# Shaping a minibinder for a HicB family protein

The target, a predicted RNase H fold nuclease of the HicB family from Cohaesibacter, or possibly one domain of it: MDYYIAEIEKDPDSTYGVSFPQLETVFSAGDSLDEAARNAAEALRLYFEDNPTERPVPWTMAEVVAIPDVQEDIHNGAVLVVIPYIEMTGRSVRANLTFDAGLLAAIDQDASNKNITRAAWLASAARTMLAG

The starting binder, 85 residues long: GRRTLYIVIPIERGREDRRFYGPGPYPEDEEIEEAIEELEGIENEDGIVKLRVEEDEIERLIEILRRVNPKLAEMIEERLAELLR

Computed backbone of the complex, before any changes:
Amino acid sequence: MDYYIAEIEKDPDSTYGVSFPQLETVFSAGDSLDEAARNAAEALRLYFEDNPTERPVPWTMAEVVAIPDVQEDIHNGAVLVVIPYIEMTGRSVRANLTFDAGLLAAIDQDASNKNITRAAWLASAARTMLAG
Amino acid sequence: GRRTLYIVIPIERGREDRRFYGPGPYPEDEEIEEAIEELEGIENEDGIVKLRVEEDEIERLIEILRRVNPKLAEMIEERLAELLR
């Protein structure tokens, strides 16, 4: 699984904006750092969906922080975040799983509070763990 | 090759949970939704808009973003200045 480095910036009167030093045409935004990072992962998928034969070797953090424009942005409050590329097939596959009953009840309660399905809750949790 | 921008942004969902702490109709929301349709953006049920913006539509995109996320608009403008050299 590849990771690409994103630069996340915010001014006081704006939400978060995201760009990729290595992938010059890929951008995202979010109302929180966490949302901006999740949307950045989706933007990566959108880019690679149109460019399926391109998988450039990810620049390292050392290479990115050495870029003068990136150094300037960091001095002005930008942060660098590692964003995973998760290739999705677009197909749902049935899986049978076993959980501790108490844990599953807590999952179902949280999913209900958020008005999403159990499956959507679990998929979201999996995306977060794979990113982290 | 042609330059296409790949952008994923949220739009505001509902009135109960306003980012700007105010009740009432916000005309900006309707203008933004109409502009996203003109750019042929794809909005999922979670209020996330996915955009593939071709080079001849980038100025329209930036105009929209200045209202929704001025920081992102600035970031794109700076990147375009480098790309158009």
């Amino acid at each position: 699984m590849d990771y690409y480095i994103a630069e996340i910036e915010k001014d006081p009167d704006s939400t978060y904006g995201v760009s990729f030093p290595q992938l010059e045409t890929v951008f995202s935004a979010g109302d929180s750092l966490d949302e901006a990072a999740r949307n950045a992962a989706e933007a990566l998928r959108l880019y690679f969906e149109d460019n399926p034969t391109e998988r450039p070797v990810p620049w390292t953090m050392a290479e990115v922080v050495a870029i003068p424009d990136v150094q300037e942005d960091i001095h002005n409050g930008a942060v660098l975040v590692v964003i995973p590329y998760i290739e999705m097939t677009g197909r749902s596959v049935r899986a049978n799983l076993t959980f501790d009953a108490g844990l599953l009840a807590a999952i179902d309660q949280d999913a209900s509070n958020k008005n999403i399905t159990r499956a959507a809750w679990l998929a979201s949790a999996a995306r977060t763990m794979l990113a982290g | 090759g042609r330059r296409t921008l790949y952008i994923v942004i949220p739009i505001e969902r509902g009135r109960e949970d306003r980012r700007f702490y105010g009740p009432g109709p916000y005309p900006e929301d309707e203008e933004i939704e109409e502009a996203i349709e003109e750019l042929e953006g794809i909005e999922n049920e979670d209020g996330i808009v996915k955009l593939r913006v071709e080079e001849d539509e980038i100025e329209r995109l930036i105009e929209i973003l200045r209202r929704v996320n001025p920081k992102l608009a600035e970031m794109i403008e700076e990147r375009l200045a480098e790309l158009l050299r």

The binder's first strand pairs with the target's strand around F27 and A29. On one side, the binder's third strand faces a target helix running through N39, E42, L46 and D50. On the other, its third helix lies across the target's sheet. All complexes here are computer models, and all binding outcomes are predictions rather than measurements.

## The binder's sheet and third helix

Assuming the binder acquires T4->I + K50->Y + N69->F, the complex is predicted to be more stable. I4, like the threonine before it, only grazes target T25. Y50 stays against target E42 but gives up the lysine's salt bridge and its contact with L46. F69 trades hydrogen bonds to target S14, T15 and Y16 for packing against T15 and A29, while binder L72 gains target S28. Extra nonpolar contact may outweigh the lost polar bonds, though this candidate cannot divide the credit. All three swaps enter the running best.

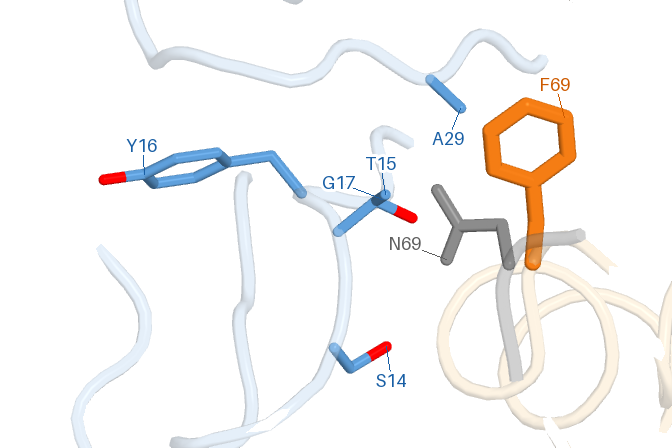
N69->F beside target S14, T15, Y16 and A29, with the old side chain gray, the new one orange and the target blue. These views use one predicted model apiece and draw its polar contacts as dashes; the discussion ignores those that don't recur across predictions.

The Y6->F variant is predicted to engage the target far less strongly than the running best. Phenylalanine keeps the backbone pairing with target T25 and F27 and the packing against L46, Y47 and D50. Only the hydrogen bond to D50 goes, which suggests that the tyrosine's hydroxyl is an important anchor.

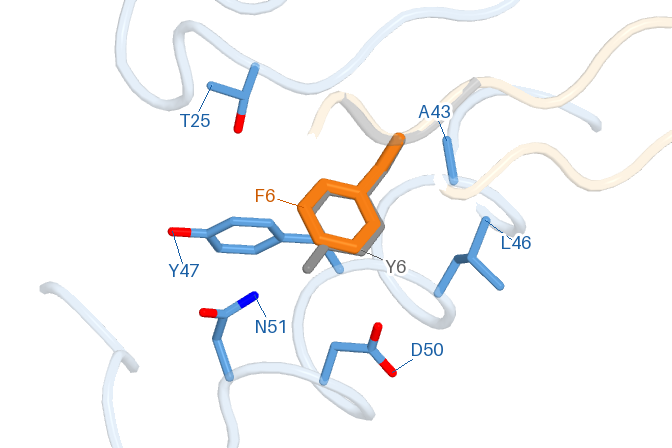
Y6->F among target T25, L46, Y47 and D50.

The expected effect of L72->K on affinity is strongly detrimental. In the third helix, leucine rests on target F27 and S28, whereas lysine finds no lasting partner. The binder shifts, making some new contacts but pulling its F69 off target T15 and A29 and its P10 off E35. A charged tip probably suits this aromatic patch poorly.

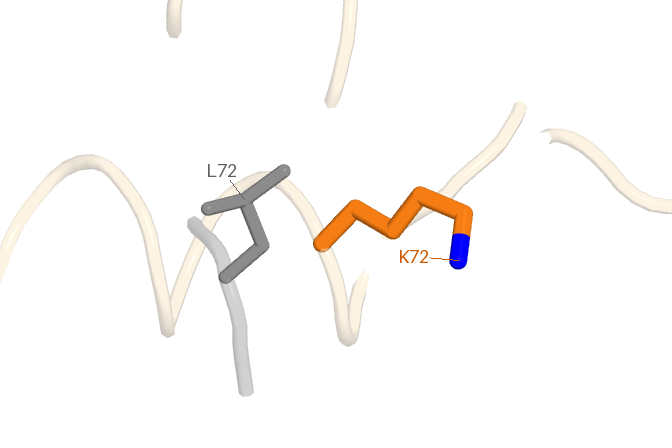
L72->K, with the old binder laid onto the new pose and no target residue close enough to draw.

Y6->P, compared with the running best, is predicted to reduce affinity sharply. The model cannot place this variant reliably, so its contacts are unknown. Proline lacks both the tyrosine's hydroxyl and the backbone NH used in strand pairing, so it likely undermines the links to target D50, T25 and F27 together.

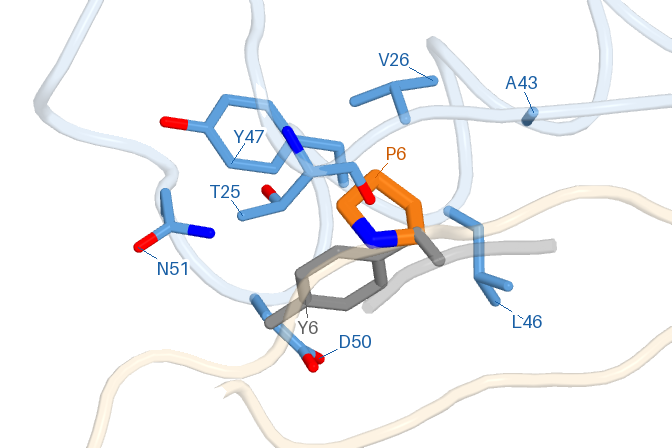
Y6->P laid onto the earlier design's pose, near target T25, L46, Y47 and D50.

According to the structural model, V8->L greatly decreases binding. Valine pairs its backbone with target F27 and A29 and tucks its side chain against N39, E42 and A43. With leucine, no trustworthy arrangement emerges. The space may be too tight for a longer side chain, and leucine also favors strands less than valine does.

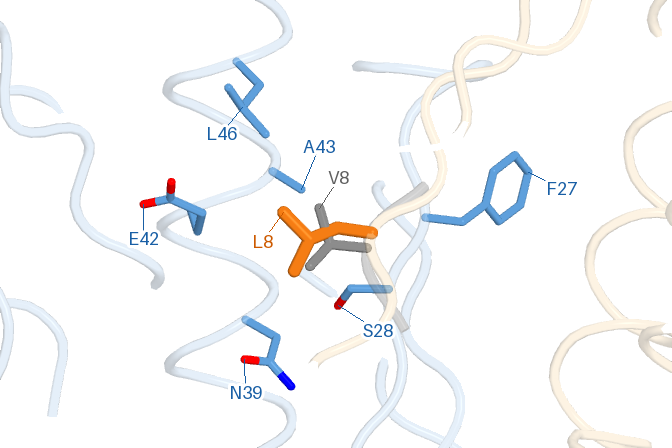
V8->L near target F27, N39, E42 and A43.

## Around the rim and behind the interface

With N44->D + E45->P + L80->V, the complex should be about as stable as before. None of the original residues holds a steady contact with the target. P45 now touches target K114, outside the main site, and binder M75 loses target S19, with no clear net effect. The swaps are not kept.

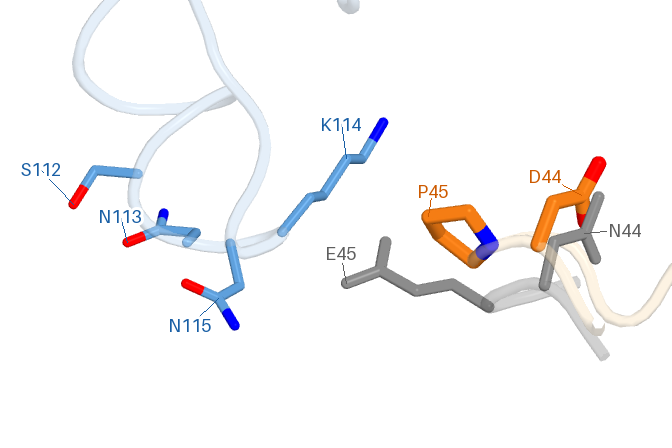
E45->P and N44->D, with target residues S112 to N115.

The F20->S variant is expected to engage the target about as strongly as the running best. Neither side chain settles on the target from this loop, so the ring seems dispensable. Binder K71 gains a backbone hydrogen bond to target D11, but the running best stands.

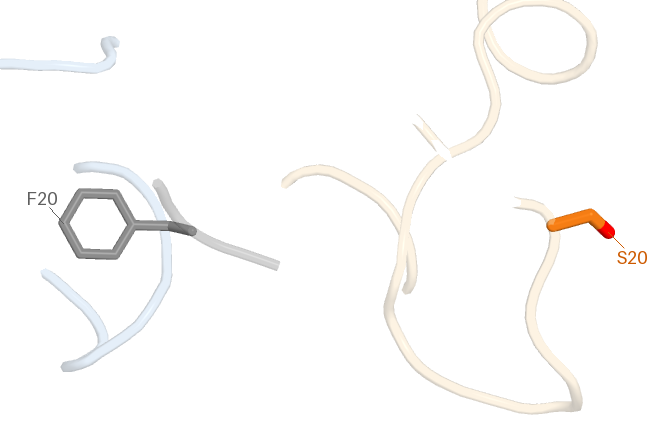
F20->S, with the old binder laid onto the new pose and no target residue within drawing range.

For R60->F, the predicted effect on affinity is beneficial. This position lies in the binder's second helix, where neither arginine nor phenylalanine makes steady contact with the target, so contacts do not explain the gain. An effect on the binder's own fold is one possibility. F60 joins the running best.

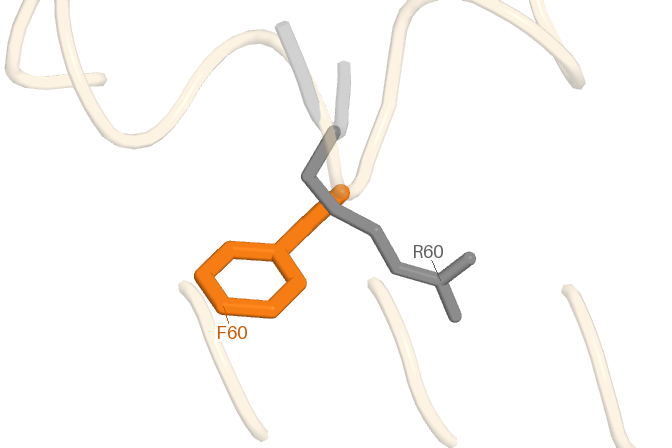
R60->F, with no target residue near enough to show.

## Along the first strand and a nearby loop

I11->P is predicted to reduce affinity relative to the running best. Neither residue holds on to the target, but other contacts change: binder I9 loses target A29, P10 loses E35 and I48 loses N39, while L5 gains F27. A second proline directly after P10 may distort the end of the pairing strand.

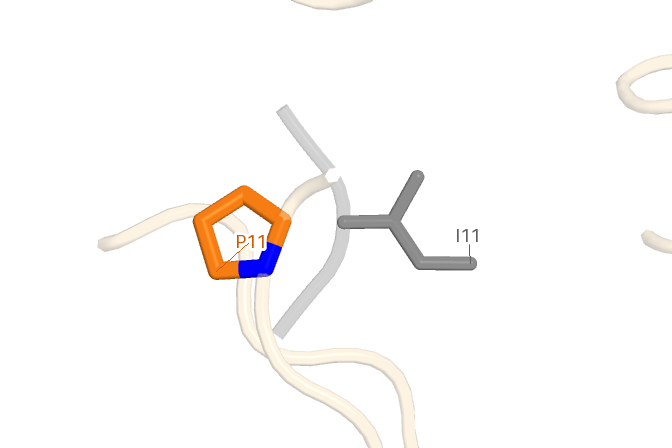
I11->P, with no target residue close enough to draw.

In the model, L5->N decreases binding by a wide margin. Leucine lies against target T25, right beside binder Y6, and the asparagine variant has no dependable placement. A small polar residue that is less at home in strands could weaken both that contact and the strand itself.

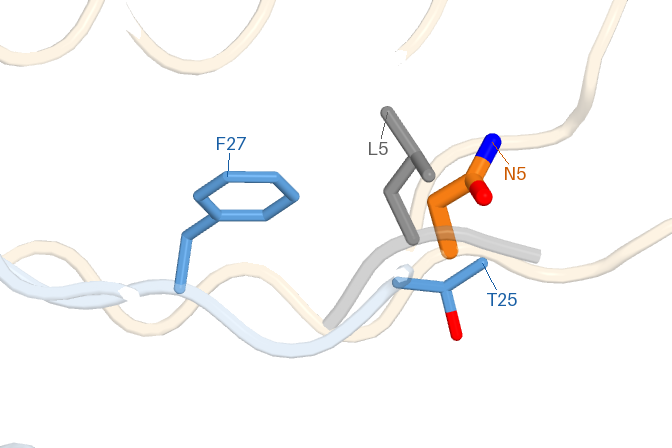
L5->N near target T25 and F27.

If the binder takes on R19->E, the modelled complex is about as stable as before. In the running best, this loop arginine forms a salt bridge with target D13, while glutamate makes no persistent contact. The bridge apparently adds little, perhaps because water competes for it. R19 stays.

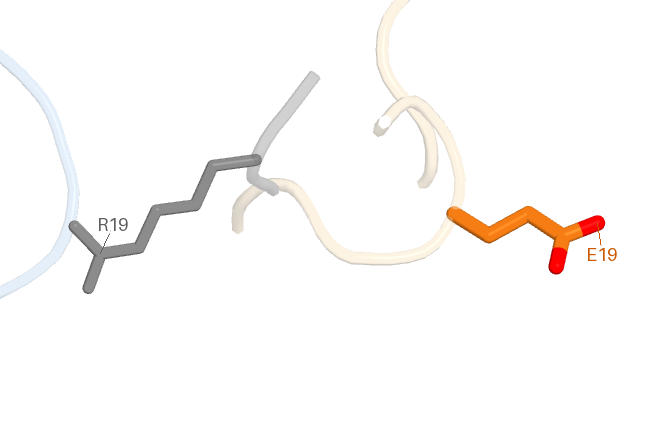
R19->E, with the old binder laid onto the new pose and no target residue near enough to show.

## Where the binder's sheet meets the target

The R52->N variant is predicted to engage the target much less strongly than the running best. From the third strand, arginine lies along target L46 and D50 and forms salt bridges with E49 and D50. The shorter, neutral asparagine keeps only L46. Binder Y6 picks up target T25 and a hydrogen bond to N51, but these seem a poor substitute for a positive charge at this acidic end of the helix.

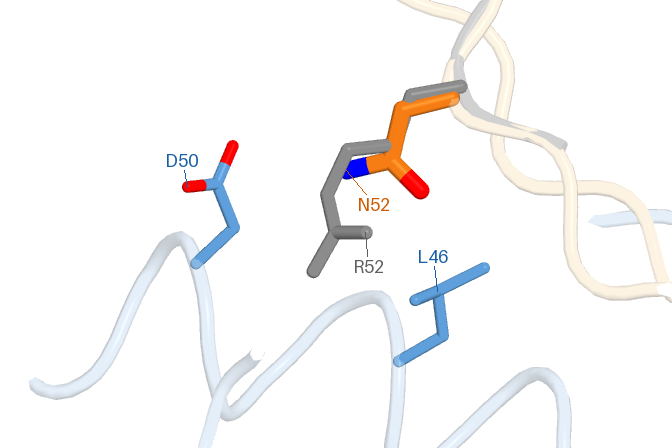
R52->N, with the old binder laid onto the new pose, beside target L46 and D50.

Little effect on affinity is expected from E34->R + I48->T + L84->R. Positions 34 and 84 have no steady target partner before or after. T48 only brushes target N39, which isoleucine packed against, while binder Y50 gains target L46. These small changes may offset each other, and the swaps are dropped.

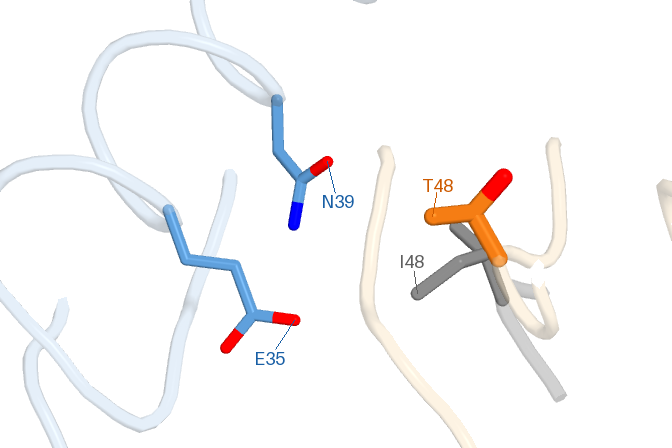
I48->T near target E35 and N39.

Y50->K, compared with the running best, is predicted to reduce affinity. Tyrosine here both leans on target E42 and hydrogen bonds to it. Restoring lysine brings back the salt bridge but loses the packing. Binder L5 also moves from target T25 to F27, I9 loses A29 and I48 loses N39. The broad ring seems to seat the sheet better, which suggests that Y50 contributed to the first candidate's gain.

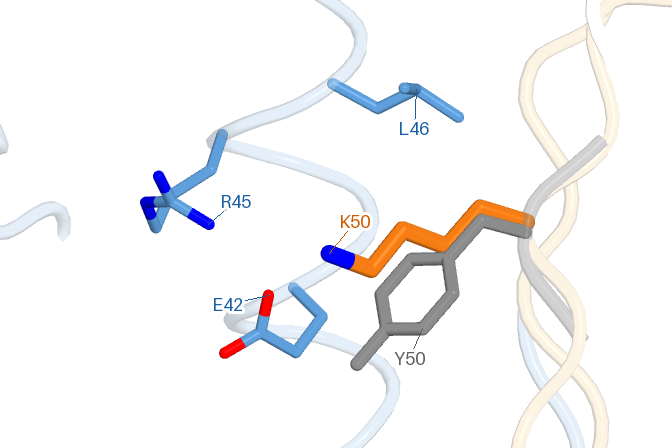
Y50->K beside target E42, R45 and L46.

By the model's account, I7->V + A35->L + E45->P leaves binding essentially unaffected. V7 keeps isoleucine's contact with target F27, position 35 remains out of contact, and P45 touches target I116. Binder L5 gains target F27 and Y50 gains L46, while I9 loses A29 and I48 loses N39. Valine, branched like isoleucine, appears tolerable in this company, but nothing is carried forward.

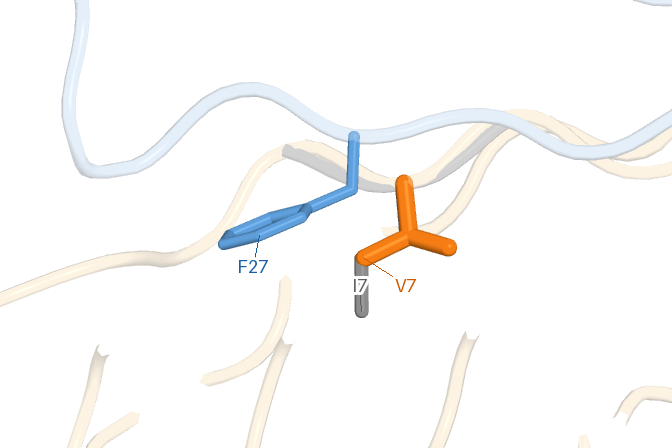
I7->V beside target F27.

Assuming the binder acquires I7->L + V8->L + R79->W, the complex is predicted to be far less stable. Beforehand, I7 and R79 both rest on target F27, and R79 also hydrogen bonds to the backbone of F20 and E24. The variant cannot be placed with confidence. V8->L did the same alone, so the other two swaps cannot be judged.

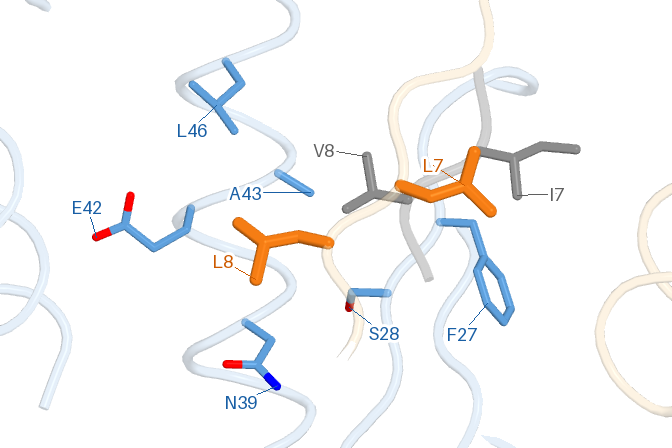
V8->L and I7->L near target F27, N39, E42 and A43.

## What this target wants

The best design overall carries T4->I + K50->Y + R60->F + N69->F: GRRILYIVIPIERGREDRRFYGPGPYPEDEEIEEAIEELEGIENEDGIVYLRVEEDEIEFLIEILRRVFPKLAEMIEERLAELLR

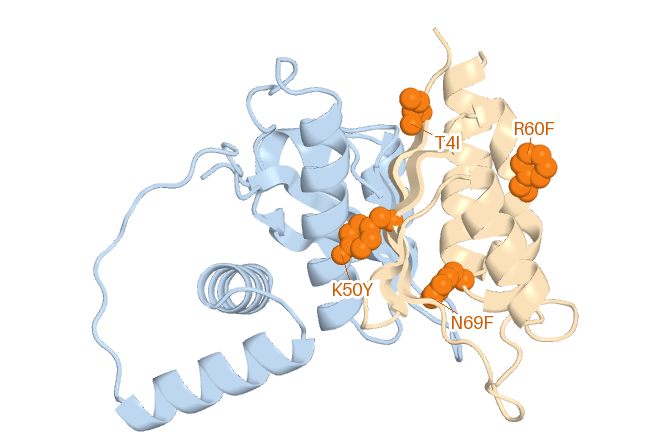
The final complex, with the target pale blue, the binder pale orange and the side chains that differ from the start as orange spheres.

The predictions favor an intact binder strand paired with target T25, F27 and A29. Along it, they favor a hydrophobic leucine at 5, a tyrosine at 6 whose hydroxyl reaches target D50, and a compact valine at 8. Facing the target's helix, they prefer tyrosine at 50 against E42 and a long, positive arginine at 52 for E49 and D50. Over target F27, position 72 does best staying nonpolar. F60 helps for unclear reasons, while I4 and F69 are supported only as part of a group.

The models argue against proline at 6 or 11, leucine at 8, a small polar residue at 5, lysine at 50 or 72, and any loss of the side-chain bonds to target D50. Binder loop positions 19 and 20 look much more forgiving.